# Side-chain preferences at an antibody interface with YbeY

The target is the endoribonuclease YbeY from Cyanophyceae, a member of a bacterial enzyme family involved in ribosomal RNA maturation. The site consists mainly of loops, which offer exposed backbone groups, and helices, which contribute several hydrophobic side chains. The binder is an antibody Fv.

Target sequence: MANHELTVEVEVFGEAIAEVEAIAPATTWQTWLQTWLRQLAPTLSPIQAYELSLQFTTDAGIAALNRDFRQQDRPTDVLSFAGVDDTPLPLAVLATIPFNLGDLVISVETAQKQCDAHGHSLREELAWLAAHGLLHLLGWDHPDEAQLQAMWAMQRSLLASVGLSLPESAYVAETG

Starting Fv: VH: QVQLQESGPGLVKPSQTLSLTCSFSGFPFNNRALKVGWIRQPSGKGLEWLAYILYNGFAHYNPSLKSRLTISKDTSKNQVSLKITSVTAADTAVYFCARQYFNGFDYWGQGTLVTVSS VL: DIQMTQSTSSLSASVGDRVTITCRASQRIGLNLAWYQQKPGKAVKLLIYYAFFLESGVPSRFSGSGSGTDYTLTISSLQQEDFATYFCQQRIRQTVTFGQGTKLEIK

Folding the sequences together gives this model.
Amino acid sequence: MANHELTVEVEVFGEAIAEVEAIAPATTWQTWLQTWLRQLAPTLSPIQAYELSLQFTTDAGIAALNRDFRQQDRPTDVLSFAGVDDTPLPLAVLATIPFNLGDLVISVETAQKQCDAHGHSLREELAWLAAHGLLHLLGWDHPDEAQLQAMWAMQRSLLASVGLSLPESAYVAETG
Amino acid sequence: QVQLQESGPGLVKPSQTLSLTCSFSGFPFNNRALKVGWIRQPSGKGLEWLAYILYNGFAHYNPSLKSRLTISKDTSKNQVSLKITSVTAADTAVYFCARQYFNGFDYWGQGTLVTVSS
Amino acid sequence: DIQMTQSTSSLSASVGDRVTITCRASQRIGLNLAWYQQKPGKAVKLLIYYAFFLESGVPSRFSGSGSGTDYTLTISSLQQEDFATYFCQQRIRQTVTFGQGTKLEIK
Repeated sequence: MANHELTVEVEVFGEAIAEVEAIAPATTWQTWLQTWLRQLAPTLSPIQAYELSLQFTTDAGIAALNRDFRQQDRPTDVLSFAGVDDTPLPLAVLATIPFNLGDLVISVETAQKQCDAHGHSLREELAWLAAHGLLHLLGWDHPDEAQLQAMWAMQRSLLASVGLSLPESAYVAETG
Repeated sequence: QVQLQESGPGLVKPSQTLSLTCSFSGFPFNNRALKVGWIRQPSGKGLEWLAYILYNGFAHYNPSLKSRLTISKDTSKNQVSLKITSVTAADTAVYFCARQYFNGFDYWGQGTLVTVSS
Repeated sequence: DIQMTQSTSSLSASVGDRVTITCRASQRIGLNLAWYQQKPGKAVKLLIYYAFFLESGVPSRFSGSGSGTDYTLTISSLQQEDFATYFCQQRIRQTVTFGQGTKLEIK
């Protein structure tokens, strides 16, 4: 049987949501994140049910979060906050409810600057950042160039699965 | 410097419980992407997955063997254990411990032979 | 209960050959396939994860391809050290299944 049983509930909100809804409404984010999770096939939920939130905000909004939680007083493109593991519920109960992946926060202003610089649409850039953040929520990391290139290769595969691609010059592996 | 090492009894009599321990080092078992599991290989045959356990204690088992298997962890000792009840000669195999990261078992122990014999 | 089939149990080849090893899943598994190399007396080695991503330290002559239910491991120019048994593996949900293995021998 295919992995179509895996589900995710995505709460989409934020002070920049109106601009994003014109580009990709909440139902699109629900579909994209579900498609991506089905491809990645995480094993964190015994019932194959997940939840996460996706917040679209401004440079100021994300800079405040970056300062408060990462001690970096500057804007960034995406932040990932893994769900809280220290819940009071027993492990046996946690195994019967959706797994909370956590929260993704994207600055639409930074995304706009980046897509202008890379030569692709804001829709494509927001998808790229969401895919990147999702991989971080699942435990991916990129402390070196090889791991960054592996993450970018997976992000390209995830975008392709929903009919998106970036121009050849954006977010490419460095080959010398 | 990720390392995993199996230890087990070598010889087990039929109908007894087989207990195996995996001791690992070189990584903290606290990442959502990490699982530690057990795979076995009878002489001259293929690989058969038995179970894995996640960082938070969620465990998954080979459905054909699930009624006989128990996997557990002791994070403070960097150990994962497997028990197989009611063993028969069909359980004779080399038993491997392996770490799964992403969708693959990226580090394996060298394996330990367990023989089930009267 | 997803079955993984490696229809060729043994394959003979010479150093320098291009070798392909195939693996078929009983249902669609997408990217959720890995390839392993096993030599006697050595630890099992992951070669390919997520169908086509090369594990760190694996030589570039190894590559994975495929889609849907049909997957291929390719060795572009066989080396002496590549004679081994190769297994495919799926984990699309929580459970793991291996193929039966393909032994690659010196011709």

Every structure and every effect on binding described here is predicted by computation, not measured. Residues are numbered sequentially along each chain, without an antibody numbering scheme. Each variant is compared with the baseline, the best design up to that point.

## Contacts with the target's loops

Heavy-chain R32T is predicted to weaken binding greatly. In the starting design, this CDR-H1 arginine lies against target L44, A82, F99 and L101 and hydrogen-bonds to the backbone of G83, N100, L101 and L137. With threonine, the model cannot place the antibody reliably. A short side chain presumably cannot replace arginine's combination of a long aliphatic stem and a hydrogen-donating tip.

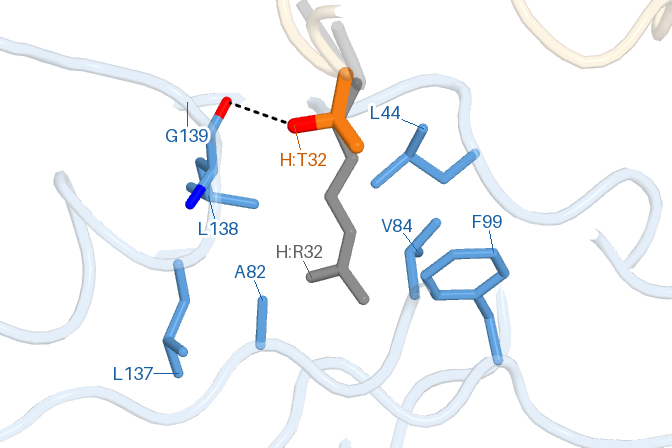
Heavy-chain R32T near target L44, A82, F99 and L137, with the old side chain gray, the new one orange and target residues blue. Only one of the repeated predictions is pictured each time, with dashes for its possible hydrogen bonds; a bond that most other predictions lack is treated as absent in the text.

Light-chain Q94R also comes out far behind in the prediction. The CDR-L3 glutamine hydrogen-bonds to the backbone of target S45, whereas the variant has no dependable bound arrangement. Arginine's bulk or charge may suit this loop poorly, although no reliable contacts are available to confirm it.

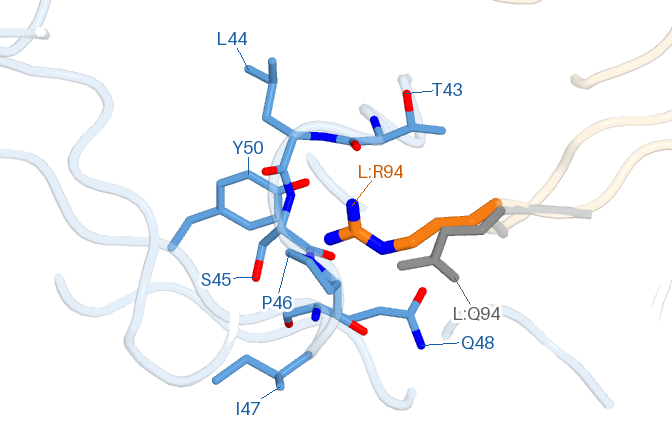
Light-chain Q94R, overlaid on the baseline pose, beside target S45, P46 and Q48.

Heavy-chain H60F is predicted to strengthen binding and becomes the baseline. Both rings rest against target P46 from CDR-H2, but the nonpolar phenylalanine is plausibly the better partner for proline. Elsewhere, heavy-chain K35 gains a hydrogen bond to target T43, heavy-chain Y101 loses its bond to the target G139 backbone, and light-chain R93 loses contact with target Q48.

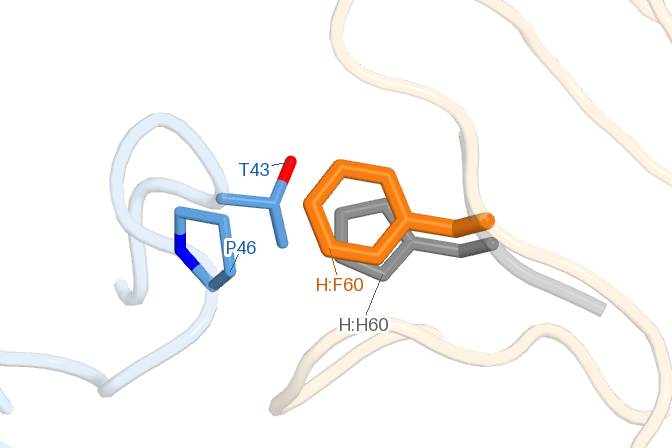
Heavy-chain H60F with target T43 and P46.

With light-chain Q94N, predicted binding is essentially unchanged, and glutamine stays. In this baseline it hydrogen-bonds to the backbone of target P46, while the shorter asparagine only grazes T43, S45, P46 and Q48. That bond appears dispensable, which suggests that the earlier arginine penalty reflects what is introduced more than what is removed.

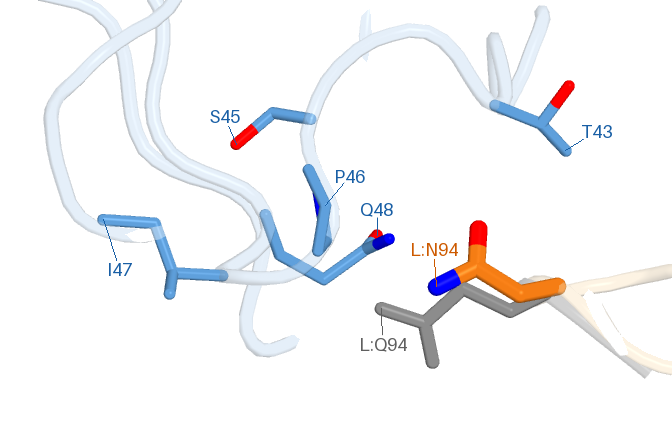
Light-chain Q94N beside target T43, S45, P46 and Q48.

Heavy-chain A33N is much less likely to bind, by the model. The CDR-H1 alanine sits against target G139. Asparagine instead contacts target L138 and hydrogen-bonds to its backbone, while heavy-chain F58 loses contact with target L44. A larger polar residue next to heavy-chain R32 may disturb the fit by more than a new hydrogen bond can repay.

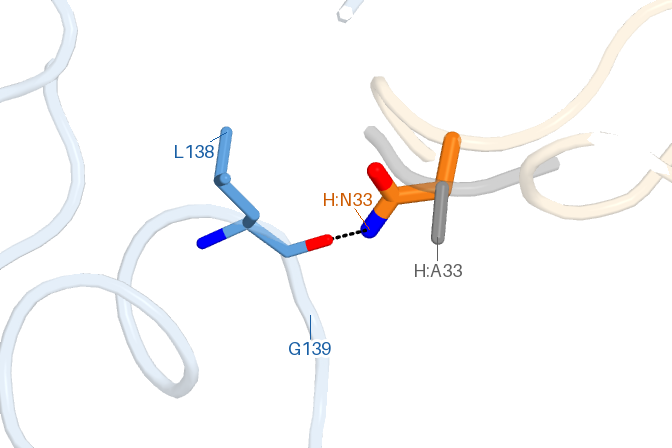
Heavy-chain A33N with target L138 and G139.

## The light chain along the helices and adjoining loop

Light-chain F53L improves predicted binding and is carried forward. The CDR-L2 phenylalanine touches target A150, A153 and M154; leucine keeps A150 and reaches W140. Neighbouring light-chain F52 now settles against target A153, M154 and S157, although heavy-chain R32 loses contact with target A82. The smaller leucine seems to let the adjacent side chains share the helical surface more effectively.

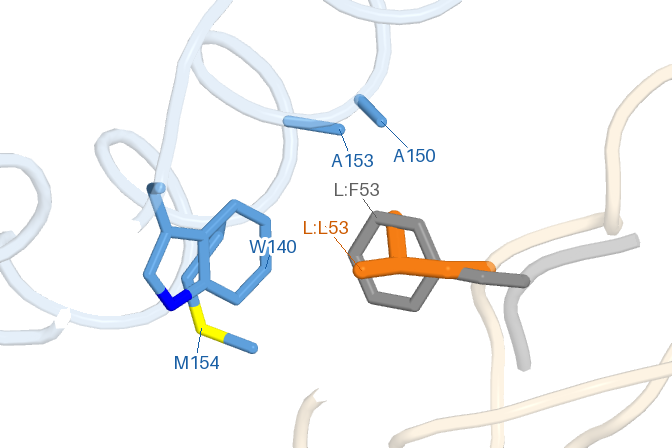
Light-chain F53L among target W140, A150, A153 and M154.

Light-chain R91G comes out ahead in the prediction and joins the baseline. The CDR-L3 arginine hydrogen-bonds to the backbone of target A41 and leans on T43, which glycine scarcely reaches. Light-chain N32, Y50 and Q94 also lose hydrogen bonds to the target backbone. In exchange, light-chain L31 forms a backbone-to-backbone bond with target Q39, heavy-chain R32 regains target A82, and heavy-chain K35 closes against target T43. Removing a bulky, charged side chain may let the whole Fv seat more comfortably.

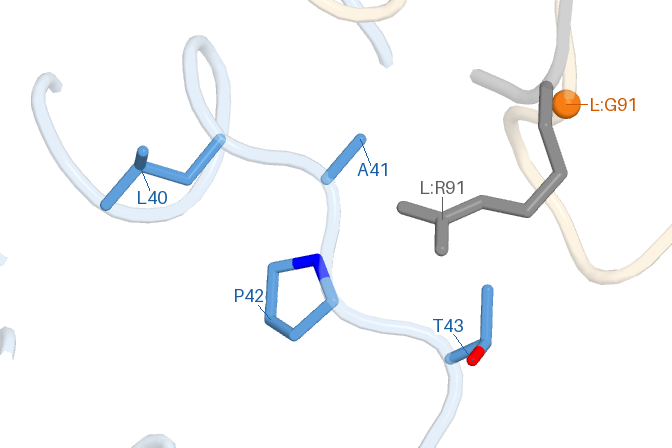
Light-chain R91G beside target L40, A41, P42 and T43.

The light-chain G30H variant is predicted to bind more weakly. Glycine in CDR-L1 only brushes target Q39, and histidine makes similarly faint contact with R38 and Q39. Adjacent light-chain L31, however, loses its backbone bond to target Q39 and its contact with M154. Light-chain N32 and Y50 recover their hydrogen bonds, suggesting that a side chain here partly reverses the seating seen after R91G.

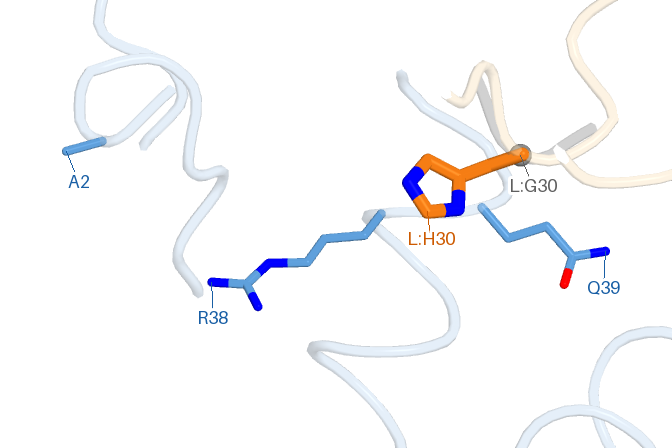
Light-chain G30H near target A2, R38 and Q39.

## Around target W140 and A41

Heavy-chain F102P leaves predicted binding about the same and is not adopted. The CDR-H3 phenylalanine covers target G139 and W140, while proline retains only W140. Heavy-chain Y101 gains hydrogen bonds to the backbone of target G139 and D141, but heavy-chain R32 loses a salt bridge with target D85, and light-chain L31 releases target Q39. These gains and losses may roughly cancel.

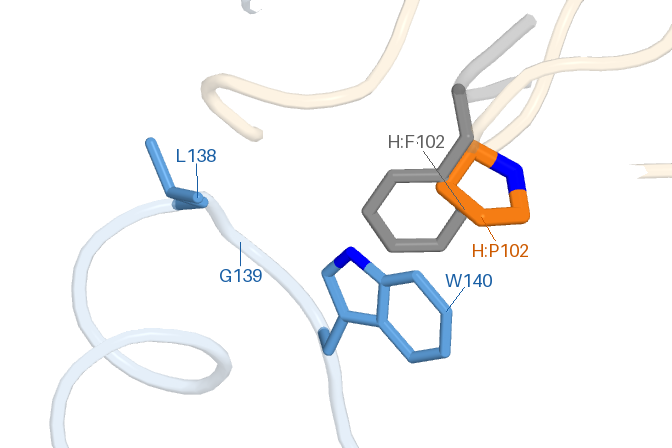
Heavy-chain F102P with target L138, G139 and W140.

Light-chain N32H comes out level in the prediction, so the baseline keeps asparagine. That CDR-L1 residue only skims target Q39, L40 and A41, whereas histidine hydrogen-bonds to the L40 and A41 backbone and rests against A41. Heavy-chain K35 loses its close fit against target T43. The added bonds bring no evident benefit, perhaps because burying polar groups costs them their interactions with water.

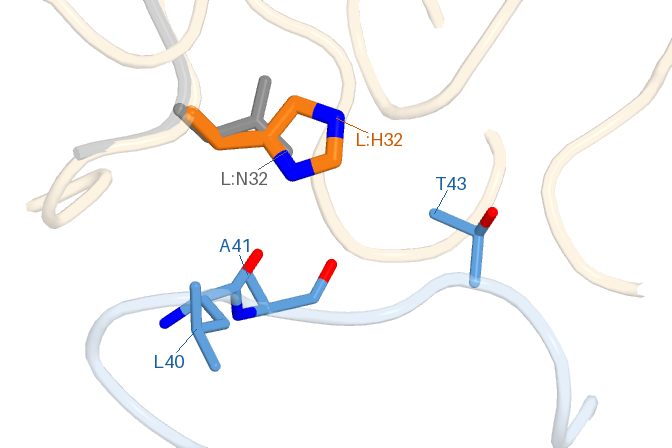
Light-chain N32H beside target L40, A41 and T43.

## The CDR-H1 and CDR-L2 surfaces

Predicted binding is sharply reduced by heavy-chain R32G. The baseline arginine makes the nonpolar contacts and backbone bonds seen at the start, along with the salt bridge to target D85. Glycine leaves only a marginal contact with target L44. The losses spread: heavy-chain L54 parts from target L44, and heavy-chain Y55 loses its hydrogen bond to target D85. Together with the threonine variant, this points to arginine as an anchor that also positions surrounding residues.

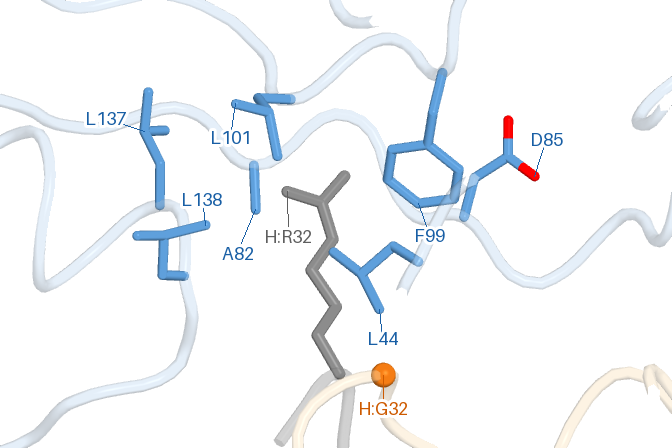
Heavy-chain R32G among target L44, A82, D85, F99 and L101.

Light-chain F52V is predicted to weaken binding. Phenylalanine spans target A153, M154 and S157, while valine makes no persistent contact with the target. Because both are hydrophobic, the difference probably lies in the reach and breadth of the aromatic ring.

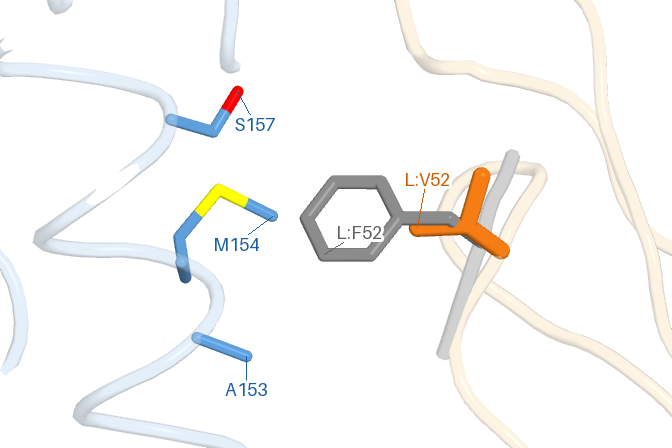
Light-chain F52V with target A153, M154 and S157.

## Beside target Q48 and T43

Light-chain R93Y makes no appreciable difference to predicted binding, and arginine is retained. Both side chains lie against target Q48, and tyrosine also meets N3 and H4. Contacts so near the target's amino terminus may be worth little, since chain ends are often mobile.

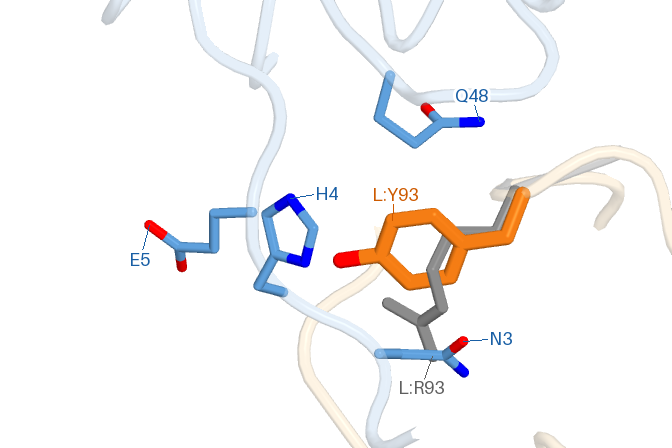
Light-chain R93Y near target N3, H4, E5 and Q48.

Heavy-chain K35S is about as likely to bind as the baseline, by the model, and is not carried forward. Lysine touches and hydrogen-bonds to target T43, whereas serine has no lasting target contact. The lysine interaction thus seems to contribute little overall, possibly because it requires restraining a flexible, well-hydrated side chain.

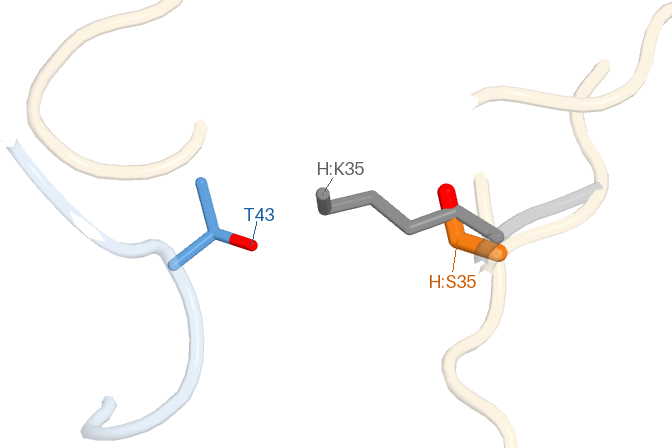
Heavy-chain K35S with target T43.

## The interface as a whole

The best design combines heavy-chain H60F with light-chain F53L/R91G. It comes out far ahead of the starting Fv in the prediction, and its interface is modelled with confidence.

Final Fv: VH: QVQLQESGPGLVKPSQTLSLTCSFSGFPFNNRALKVGWIRQPSGKGLEWLAYILYNGFAFYNPSLKSRLTISKDTSKNQVSLKITSVTAADTAVYFCARQYFNGFDYWGQGTLVTVSS VL: DIQMTQSTSSLSASVGDRVTITCRASQRIGLNLAWYQQKPGKAVKLLIYYAFLLESGVPSRFSGSGSGTDYTLTISSLQQEDFATYFCQQGIRQTVTFGQGTKLEIK

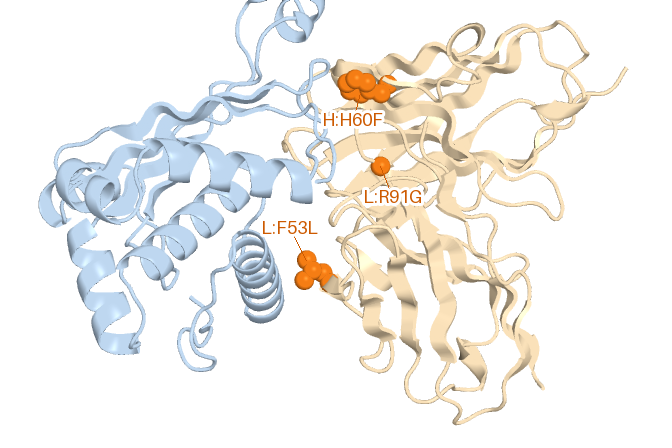
The final complex, with the target pale blue, the binder pale orange and side chains that differ from the start as orange spheres.

The predictions most strongly favor arginine at heavy-chain 32, where it joins nonpolar contact, backbone hydrogen bonds and a salt bridge to target D85, with a small alanine beside it at 33. They also favor hydrophobic side chains matched in size to their surfaces: phenylalanine at heavy-chain 60 against target P46, phenylalanine at light-chain 52 along the helix bearing target M154, and leucine at light-chain 53 by target W140 and A150. Glycine is preferred to the larger residues tested at light-chain 30 and 91.

The substitutions to avoid, by the model, are short side chains at heavy-chain 32 or light-chain 52, asparagine at heavy-chain 33, histidine at light-chain 30, and arginine at light-chain 94, where either neutral amide serves. Heavy-chain 35 and 102 and light-chain 32 and 93 each tolerate the alternative examined. Across this site, predicted binding appears to depend more on how well side chains fit than on the addition of hydrogen bonds.